# Substitutions in a minibinder against a Methanococcoides zinc ribbon protein

The target was a putative zinc ribbon domain-containing protein from Methanococcoides, or possibly one domain of it.

Target sequence: MDMKEFEGMVFCQSCGMPLGKDEDFGTNADGIKNDEYCLYCYQTGKFTQPDITLEEMIEQTSKAIDKEGVMSLEEAKELSQQNIPKLKRWK

Starting binder: QQVKEFIKLFKKLFKAFQNGENFSEVIDEIIKLLKKSKVNRKLAKKIIKVLEKLKKVKDKRSRKLIMFPLFWLFQKLIEALKKEQQQ

Here is the predicted structure of the unmutated complex.
């Protein structure tokens, strides 16, 4: 099972952002690091955008990737559509 | 064999990224392996393009945004390579 070899890689379960250092993680209500969500999505035990829809999150993430110029907006949206719905927040 | 080498190199890339270490040499190794692989050329070209951009970008937020789709593309690469090995 080759996916266990990526076991040390953590991604925000709301937006898919890769999480490495503790500063990348969000915080629980008690201020302790949240292990599932990034600082942009989750602060003090609450989602920063509690009413955002799955489609809006896909669009927001795709536009951010597009701004970096690594692929077209259409390509970024295809990848985001394939992966963001699988994250814990949107199941 | 080839799947294991790609996984090894990607882990090395991600670790260097997490630690703020230089990763240009690892990227070059990945590109060389991609050019030798028999995976779909469109997929390999996309991965190479993203890797080349990652080498040039210095901003930490931009690097995270590039690493994001790069991981998804590597997952597709691994899946494609496993199918070819099961012939």

All structures and outcomes here came from computational prediction, and none was measured in a lab.

1. Q2L+R61K+K76I was made on the starting binder, the first incumbent (the best design so far). Binder Gln2 had no steady contact, Arg61 grazed target Tyr40, and Lys76 hydrogen-bonded to target Gln82. Predicted binding was essentially unaffected. Leu2 stayed free, Lys61 still grazed Tyr40, and Ile76 only brushed target Leu79, suggesting that the lost hydrogen bond was dispensable.

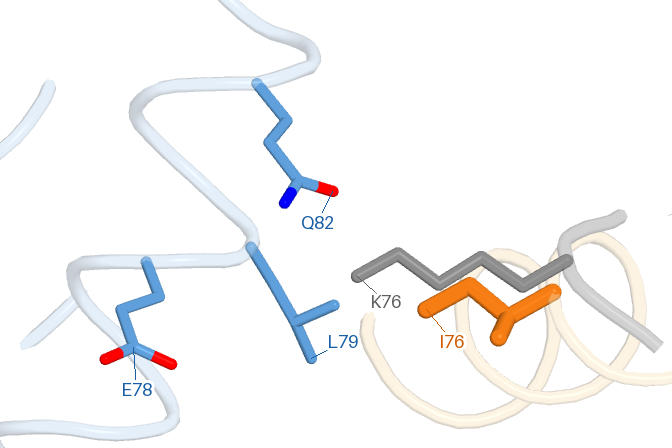
K76I beside target Glu78, Leu79 and Gln82, with the old side chain gray, the new one orange and target residues blue. These views use one predicted model apiece and draw its polar contacts as dashes; some don't hold up in repeat predictions, and the text doesn't count them.

2. In F10Y+F68Y+K82E, binder Phe10 had rested on target Phe6, Phe68 on target Gly16, Met17, Pro18, Thr61 and Ile65, and Lys82 lightly on target Asp2. The mutant spared predicted affinity, and the incumbent stayed. Tyr10 added target Met9, Tyr68 lost Met17 and Pro18, and Glu82 grazed target Met1. Keeping the aromatic rings probably preserved enough packing.

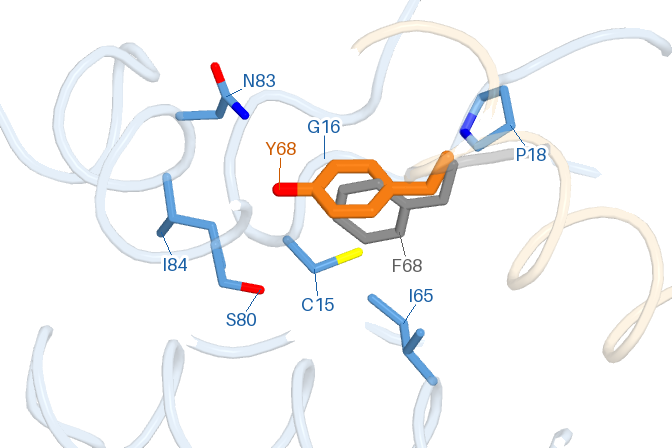
F68Y among target residues including Gly16, Pro18 and Ile65.

3. V50F+Q75E+K82V replaced light contacts: binder Val50 with target Val70 and Met71, Gln75 with target Asn83, and Lys82 with target Asp2. With the incumbent as the baseline, it lowered predicted affinity. Phe50 packed against Val70 and Met71, Glu75 met target Met3, and Val82 had no steady partner. The contacts did not explain the loss, though added negative charge may have suited this acidic target poorly.

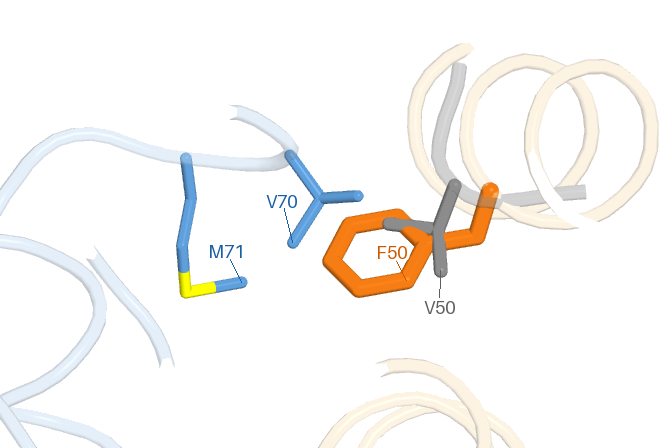
V50F beside target Val70 and Met71.

4. Before F14A+Q18P+K46R, binder Phe14 lay on target Met9, Gln18 lay on target Gly20, and Lys46 formed a salt bridge with target Glu75. Modelled binding was about unchanged, so the incumbent stayed. Ala14 barely reached Met9 and Pro18 lost contact, while Arg46 kept the bridge. New contacts from binder Lys11 and Asn19 may have compensated.

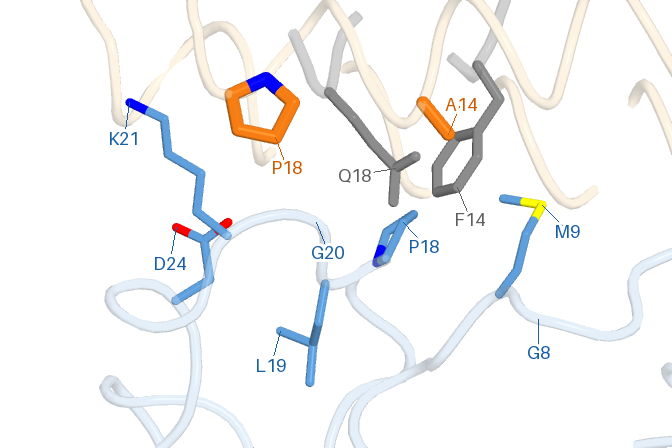
F14A and Q18P near target Met9, Pro18 and Gly20.

5. In K11F+V50I+F71V, binder Lys11 had hydrogen-bonded to the backbone of target Glu5, Val50 had grazed target Val70 and Met71, and Phe71 had covered target Phe6, Met9 and Phe11. The substitutions left predicted affinity much as it was and were not kept. Ile50 still only grazed its partners, and Val71 retained just target Phe11. The binder's new Phe11 settled on target Gly8 and Met9, perhaps replacing some lost hydrophobic packing.

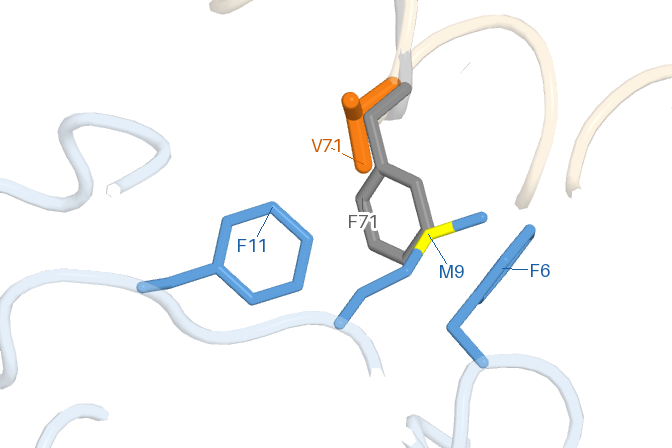
F71V beside target Phe6, Met9 and Phe11.

6. I7K+P69W+W72S altered binder Ile7, which touched target Glu5 and Phe6; Pro69, on target Ile65 and Met71; and Trp72, on target Leu79, Ser80 and Asn83. Relative to the incumbent, predicted affinity fell. Lys7 kept only Phe6, Trp69 extended to target Ala76 and Leu79, and Ser72 hydrogen-bonded to Asn83. Neighboring binder residues lost packing, so the bulk of Trp69 may have unsettled helix 4, but no substitution was isolated.

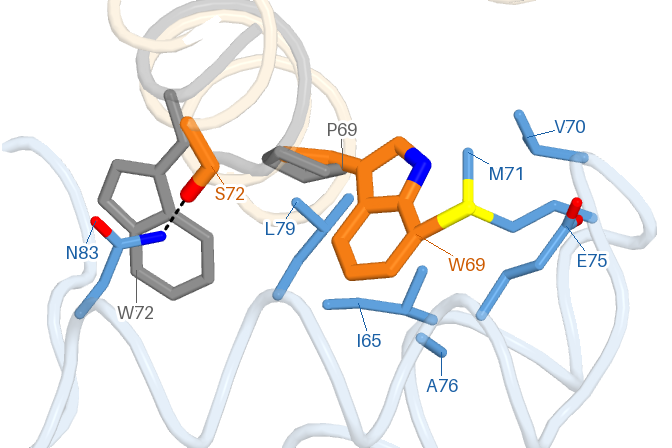
P69W and W72S near target Ile65, Met71, Leu79 and Asn83.

7. In K12E+K46F+W72F, binder Lys12 had no steady partner, Lys46 paired with target Glu75, and Trp72 lay on target Leu79, Ser80 and Asn83. Predicted binding improved, and the mutant became the incumbent. Glu12 remained free, Phe46 packed against target Met71 and Glu75, and Phe72 touched target Leu79, Gln82 and Asn83. Nonpolar packing at 46 and a smaller ring at 72 could each have helped.

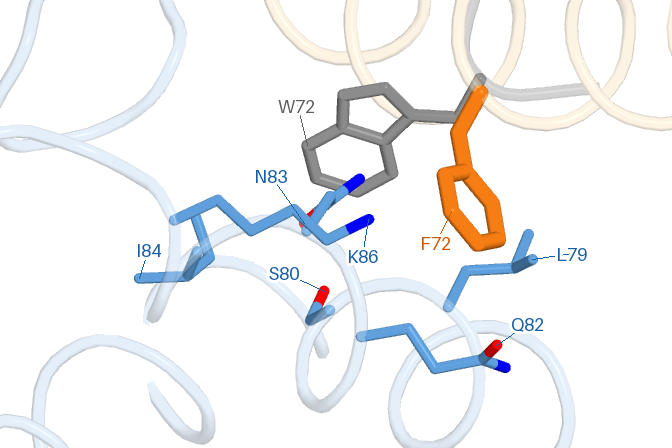
W72F beside target Leu79, Ser80, Gln82 and Asn83.

8. K58R changed a binder loop residue with no steady target contact. The substitution spared predicted affinity and was not carried forward. Arg58 also stayed clear of the target, so an exchange that preserved charge presumably had little to act on.

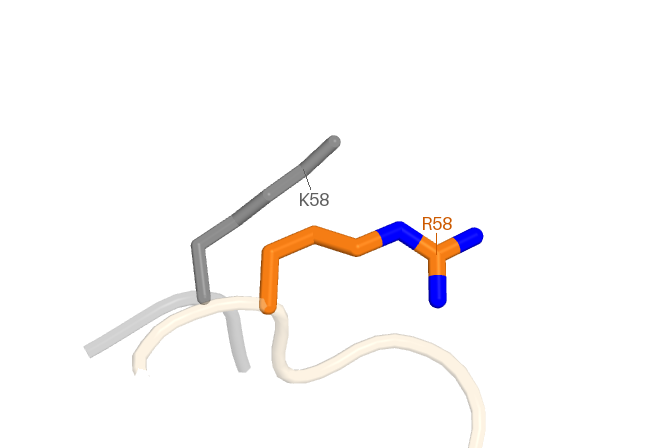
K58R, with no target residue close enough to be drawn.

9. V50I lengthened a side chain on binder helix 3 that had grazed target Val70 and Met71. Predicted affinity stayed at about the incumbent's level, and Val50 was retained. Ile50 packed against both residues, but binder Phe46 lost Met71, so one contact may simply have replaced another.

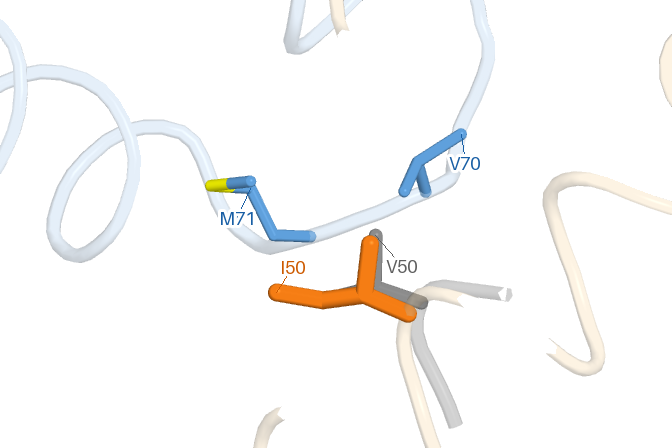
V50I beside target Val70 and Met71.

10. F46M removed the binder ring lying on target Met71 and Glu75. Modelled binding suffered, and Phe46 stayed. Met46 reached only Glu75, and binder helix 1 lost some packing too. A broad, rigid ring probably covered this patch better than a flexible chain.

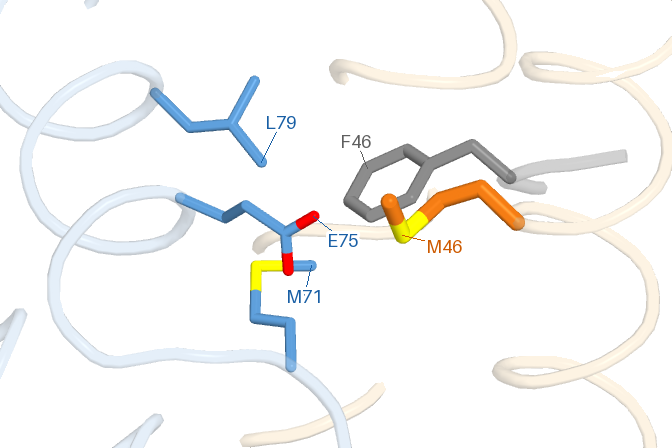
F46M beside target Met71, Glu75 and Leu79.

11. In K11E+K64D+K76I, binder Lys11 had hydrogen-bonded to the target Glu5 backbone, Lys64 had lain on target Met17 and Pro18 while pairing with Asp24, and Lys76 had grazed target Gln82. The mutant compromised predicted affinity and was dropped. Glu11 barely touched Glu5, Asp64 kept its packing without the salt bridge, and Ile76 lost contact. Glu11 was a plausible cause, since it could not donate the hydrogen bond and brought like charges together.

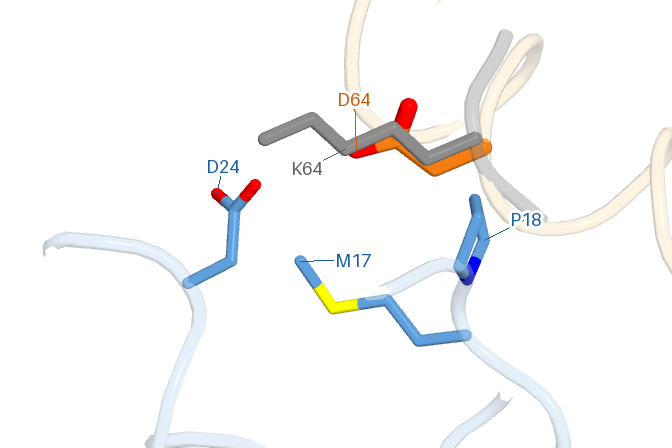
K64D beside target Met17, Pro18 and Asp24.

12. F72S replaced the binder ring resting on target Leu79, Gln82 and Asn83. Against the incumbent, it raised predicted affinity and was carried forward. Ser72 still packed against Leu79 and Gln82, and it hydrogen-bonded to Asn83, Gln82 and the Leu79 backbone. Binder Gln75 also bonded to Asn83. A small polar residue apparently let the helices meet closely, which suggested that the loss in mutant 6 came from I7K, P69W or the different background.

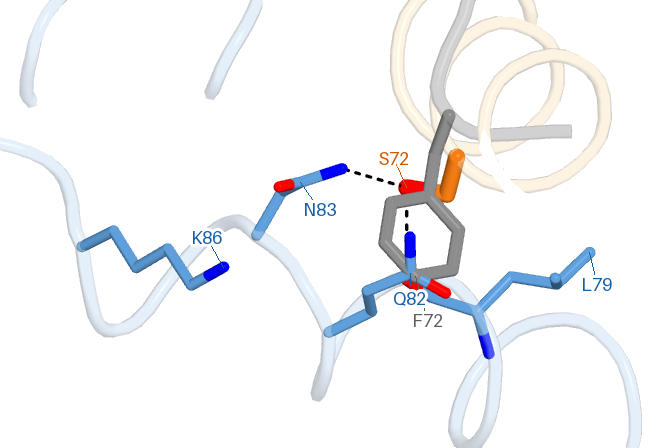
F72S beside target Leu79, Gln82 and Asn83.

13. R61K+L65I+P69I lay along binder helix 4, where Arg61 packed against target Tyr40, Leu65 skimmed target residues including Cys15 and Thr61, and Pro69 sat on target Ile65 and Leu79. Predicted binding weakened, so the incumbent stayed. Lys61 lost Tyr40, binder Ile65 met target Ala64, Ile65 and Glu68, and Ile69 traded Leu79 for target Met71. The branched side chains may have changed how the helix was seated.

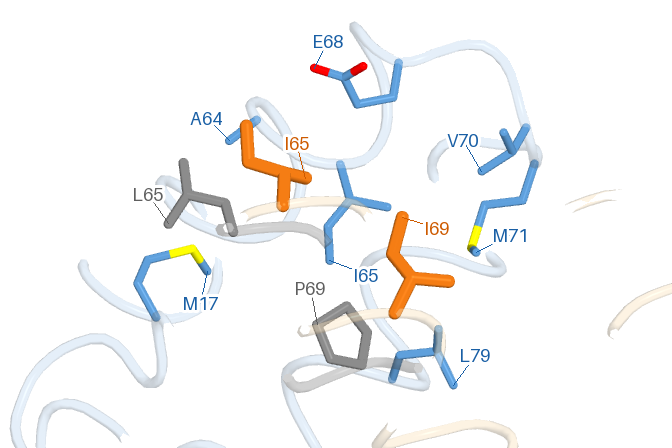
L65I and P69I near target Ala64, Ile65, Glu68, Met71 and Leu79.

14. Before Q18Y+R61Y+K64W, binder Gln18 touched target Pro18 and hydrogen-bonded to the Leu19 backbone, Arg61 lay on target Tyr40, and Lys64 contacted target Met17, Pro18 and Asp24. The mutant severely compromised predicted affinity and was dropped. Tyr18 spread over target Met9 and Pro18 to Gly20, Tyr61 kept Tyr40, and Trp64 lay on target Gly16 to Pro18 without a salt bridge. The binder shifted, and its Ile7, Phe10 and Lys11 lost contacts, suggesting that the new rings fitted only at the expense of helix 1.

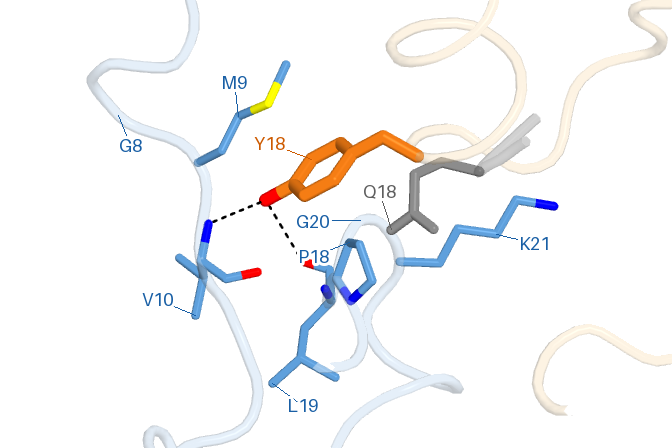
Q18Y near target Met9, Val10, Pro18, Leu19 and Gly20.

15. In F14M+Q18K+S72M, binder Phe14 had covered target Met9, Phe11 and Pro18, Gln18 had bonded to the target Leu19 backbone, and Ser72 had bonded to target Leu79, Gln82 and Asn83. Predicted affinity fell far below that of the incumbent, which stayed. Met14 kept only Met9, Lys18 touched target Gly20, and Met72 merely packed against Leu79 and Asn83. Losing the hydrogen bonds at 72 probably contributed, alongside reduced packing by helix 1.

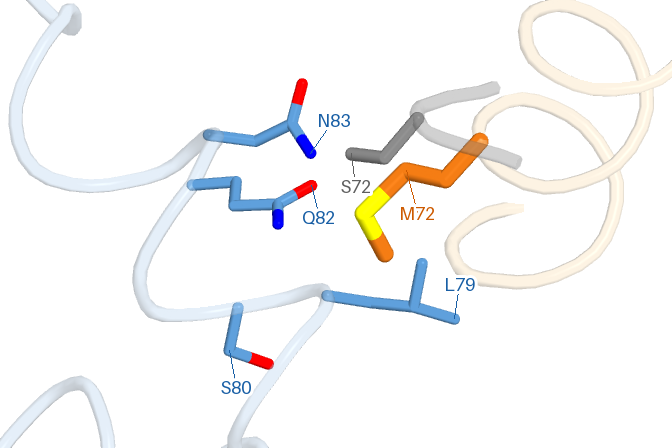
S72M beside target Leu79, Ser80, Gln82 and Asn83.

16. I7K+R61K+F68M changed binder Ile7, on target Glu5 and Phe6; Arg61, on target Tyr40; and Phe68, by now lodged among target Phe11, Gly16, Asn83, Ile84 and Leu87. Modelled binding suffered, and the mutant was dropped. Lys7 only grazed target Met1 and Phe6, Lys61 kept Tyr40, and Met68 lay on target Gly16, Met17 and Thr61. Withdrawal from the largely hydrophobic pocket was a likely cost, though I7K may have shared the blame.

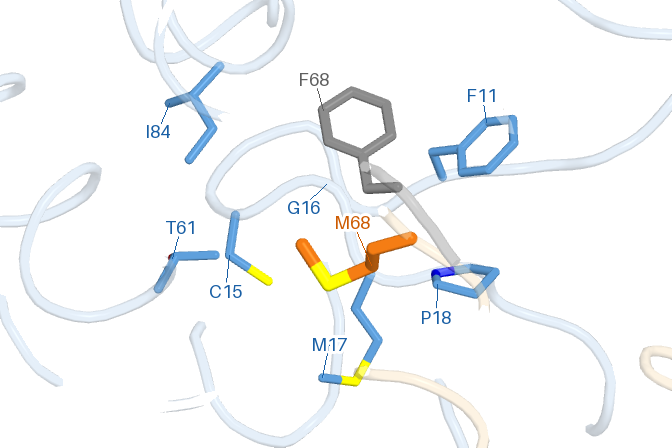
F68M among target residues including Phe11, Gly16, Met17, Thr61 and Ile84.

17. In K8R+K53D+K64D, binder Lys8 had no steady contact, Lys53 lay on target Val70, and Lys64 packed against target Met17 and Pro18 while pairing with Asp24. The mutant boosted predicted affinity and became the incumbent. Arg8 stayed free, and both aspartates kept the earlier packing, although the salt bridge from 64 was lost. Binder Phe14, Phe17 and Gln18 gained contacts with target Val10, Pro18 and Lys21, respectively. Shorter side chains may have let helix 1 settle, but the individual contributions were unresolved.

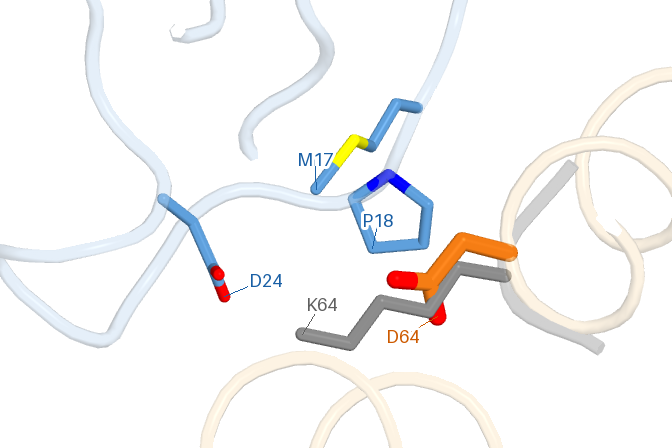
K64D beside target Met17, Pro18 and Asp24.

18. S72F exchanged the binder serine that hydrogen-bonded to target Asn83 and the Leu79 backbone. With the incumbent as the baseline, it lowered predicted affinity, so Ser72 stayed. Phe72 packed against target Leu79, Gln82 and Asn83 without those bonds, and binder Gln75 lost its bond to Asn83. This mirrored mutant 12 and again pointed to a preference for a small polar side chain.

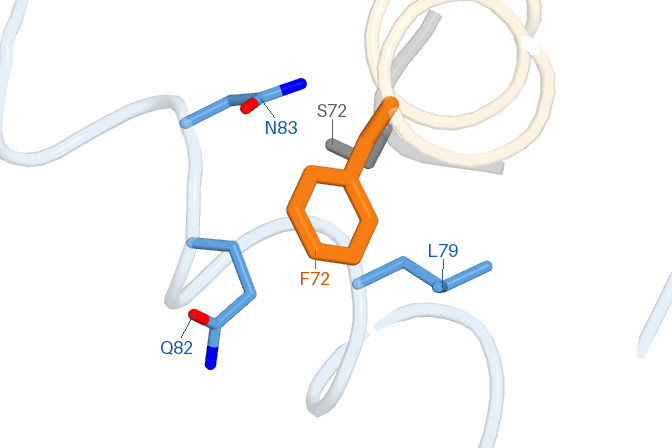
S72F beside target Leu79, Gln82 and Asn83.

19. In K11E+P69I+S72F, binder Lys11 had bonded to the target Glu5 backbone and touched Phe6, Pro69 had sat on target Ile65 and Leu79, and Ser72 had bonded to target Leu79 and Asn83. Predicted binding suffered greatly, and the incumbent stayed. Glu11 barely reached its partners, Ile69 moved from Leu79 to target Met71, and Phe72 packed without hydrogen bonds. The loss exceeded that from S72F alone, implying a further cost from K11E, P69I or both.

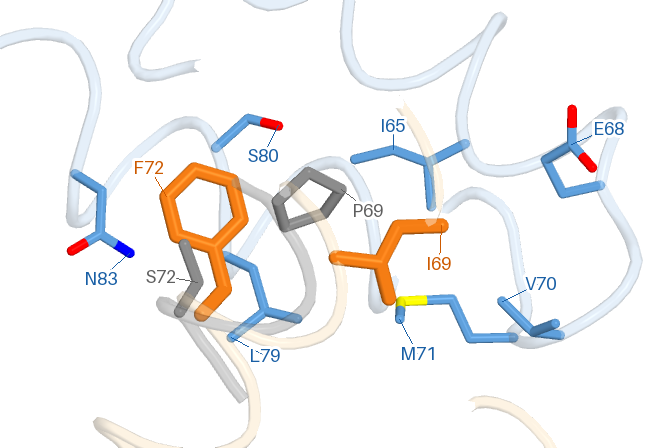
P69I and S72F near target Ile65, Met71, Leu79 and Asn83, with the old binder laid onto the new pose.

Mutant 17 was the best design overall, carrying K8R+K12E+K46F+K53D+K64D+W72S relative to the start. Its predicted binding was far better than the starting binder's, and its interface was modelled with confidence.

Final binder: QQVKEFIRLFKELFKAFQNGENFSEVIDEIIKLLKKSKVNRKLAKFIIKVLEDLKKVKDKRSRDLIMFPLFSLFQKLIEALKKEQQQ

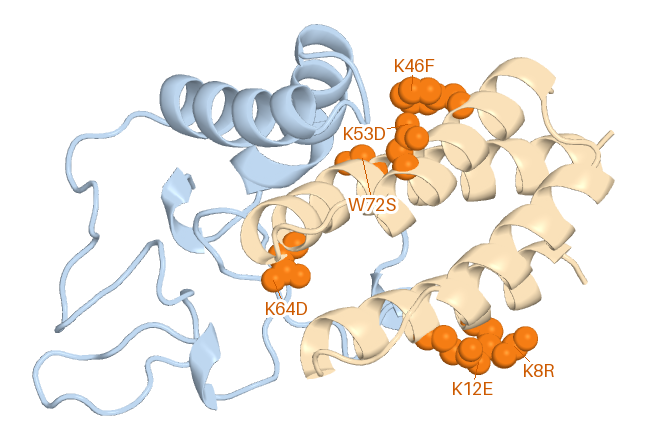
The final complex, with the target pale blue, the binder pale orange and the side chains that differ from the start as orange spheres.

The predictions favored a hydrophobic core on binder helix 4, with Phe68 among target Phe11, Ile84 and Leu87, compact Pro69 on target Ile65 and Leu79, and Phe71 on target Phe6, Met9 and Phe11. On helix 1, binder Ile7, Phe10, Phe14 and Phe17 extended the packing over target Phe6, Met9 and Pro18, while Lys11 and Gln18 bonded to the target backbone. Early mutants tolerated Tyr68, Val71 or Ala14, so not every phenylalanine appeared essential.

The clearest preferences, each tested by a single substitution, were for small, hydrogen-bonding serine over phenylalanine at binder position 72, facing target Leu79 and Asn83, and for phenylalanine over methionine at 46, facing target Met71 and Glu75. Valine or isoleucine served equally at 50, and the salt bridge from 64 appeared expendable. The predictions argued against Lys7, Glu11, Met68, larger residues at 69, and aromatics introduced together at 18, 61 and 64, although these were tested only in combinations. Added bulk often made new local contacts without improving predicted binding.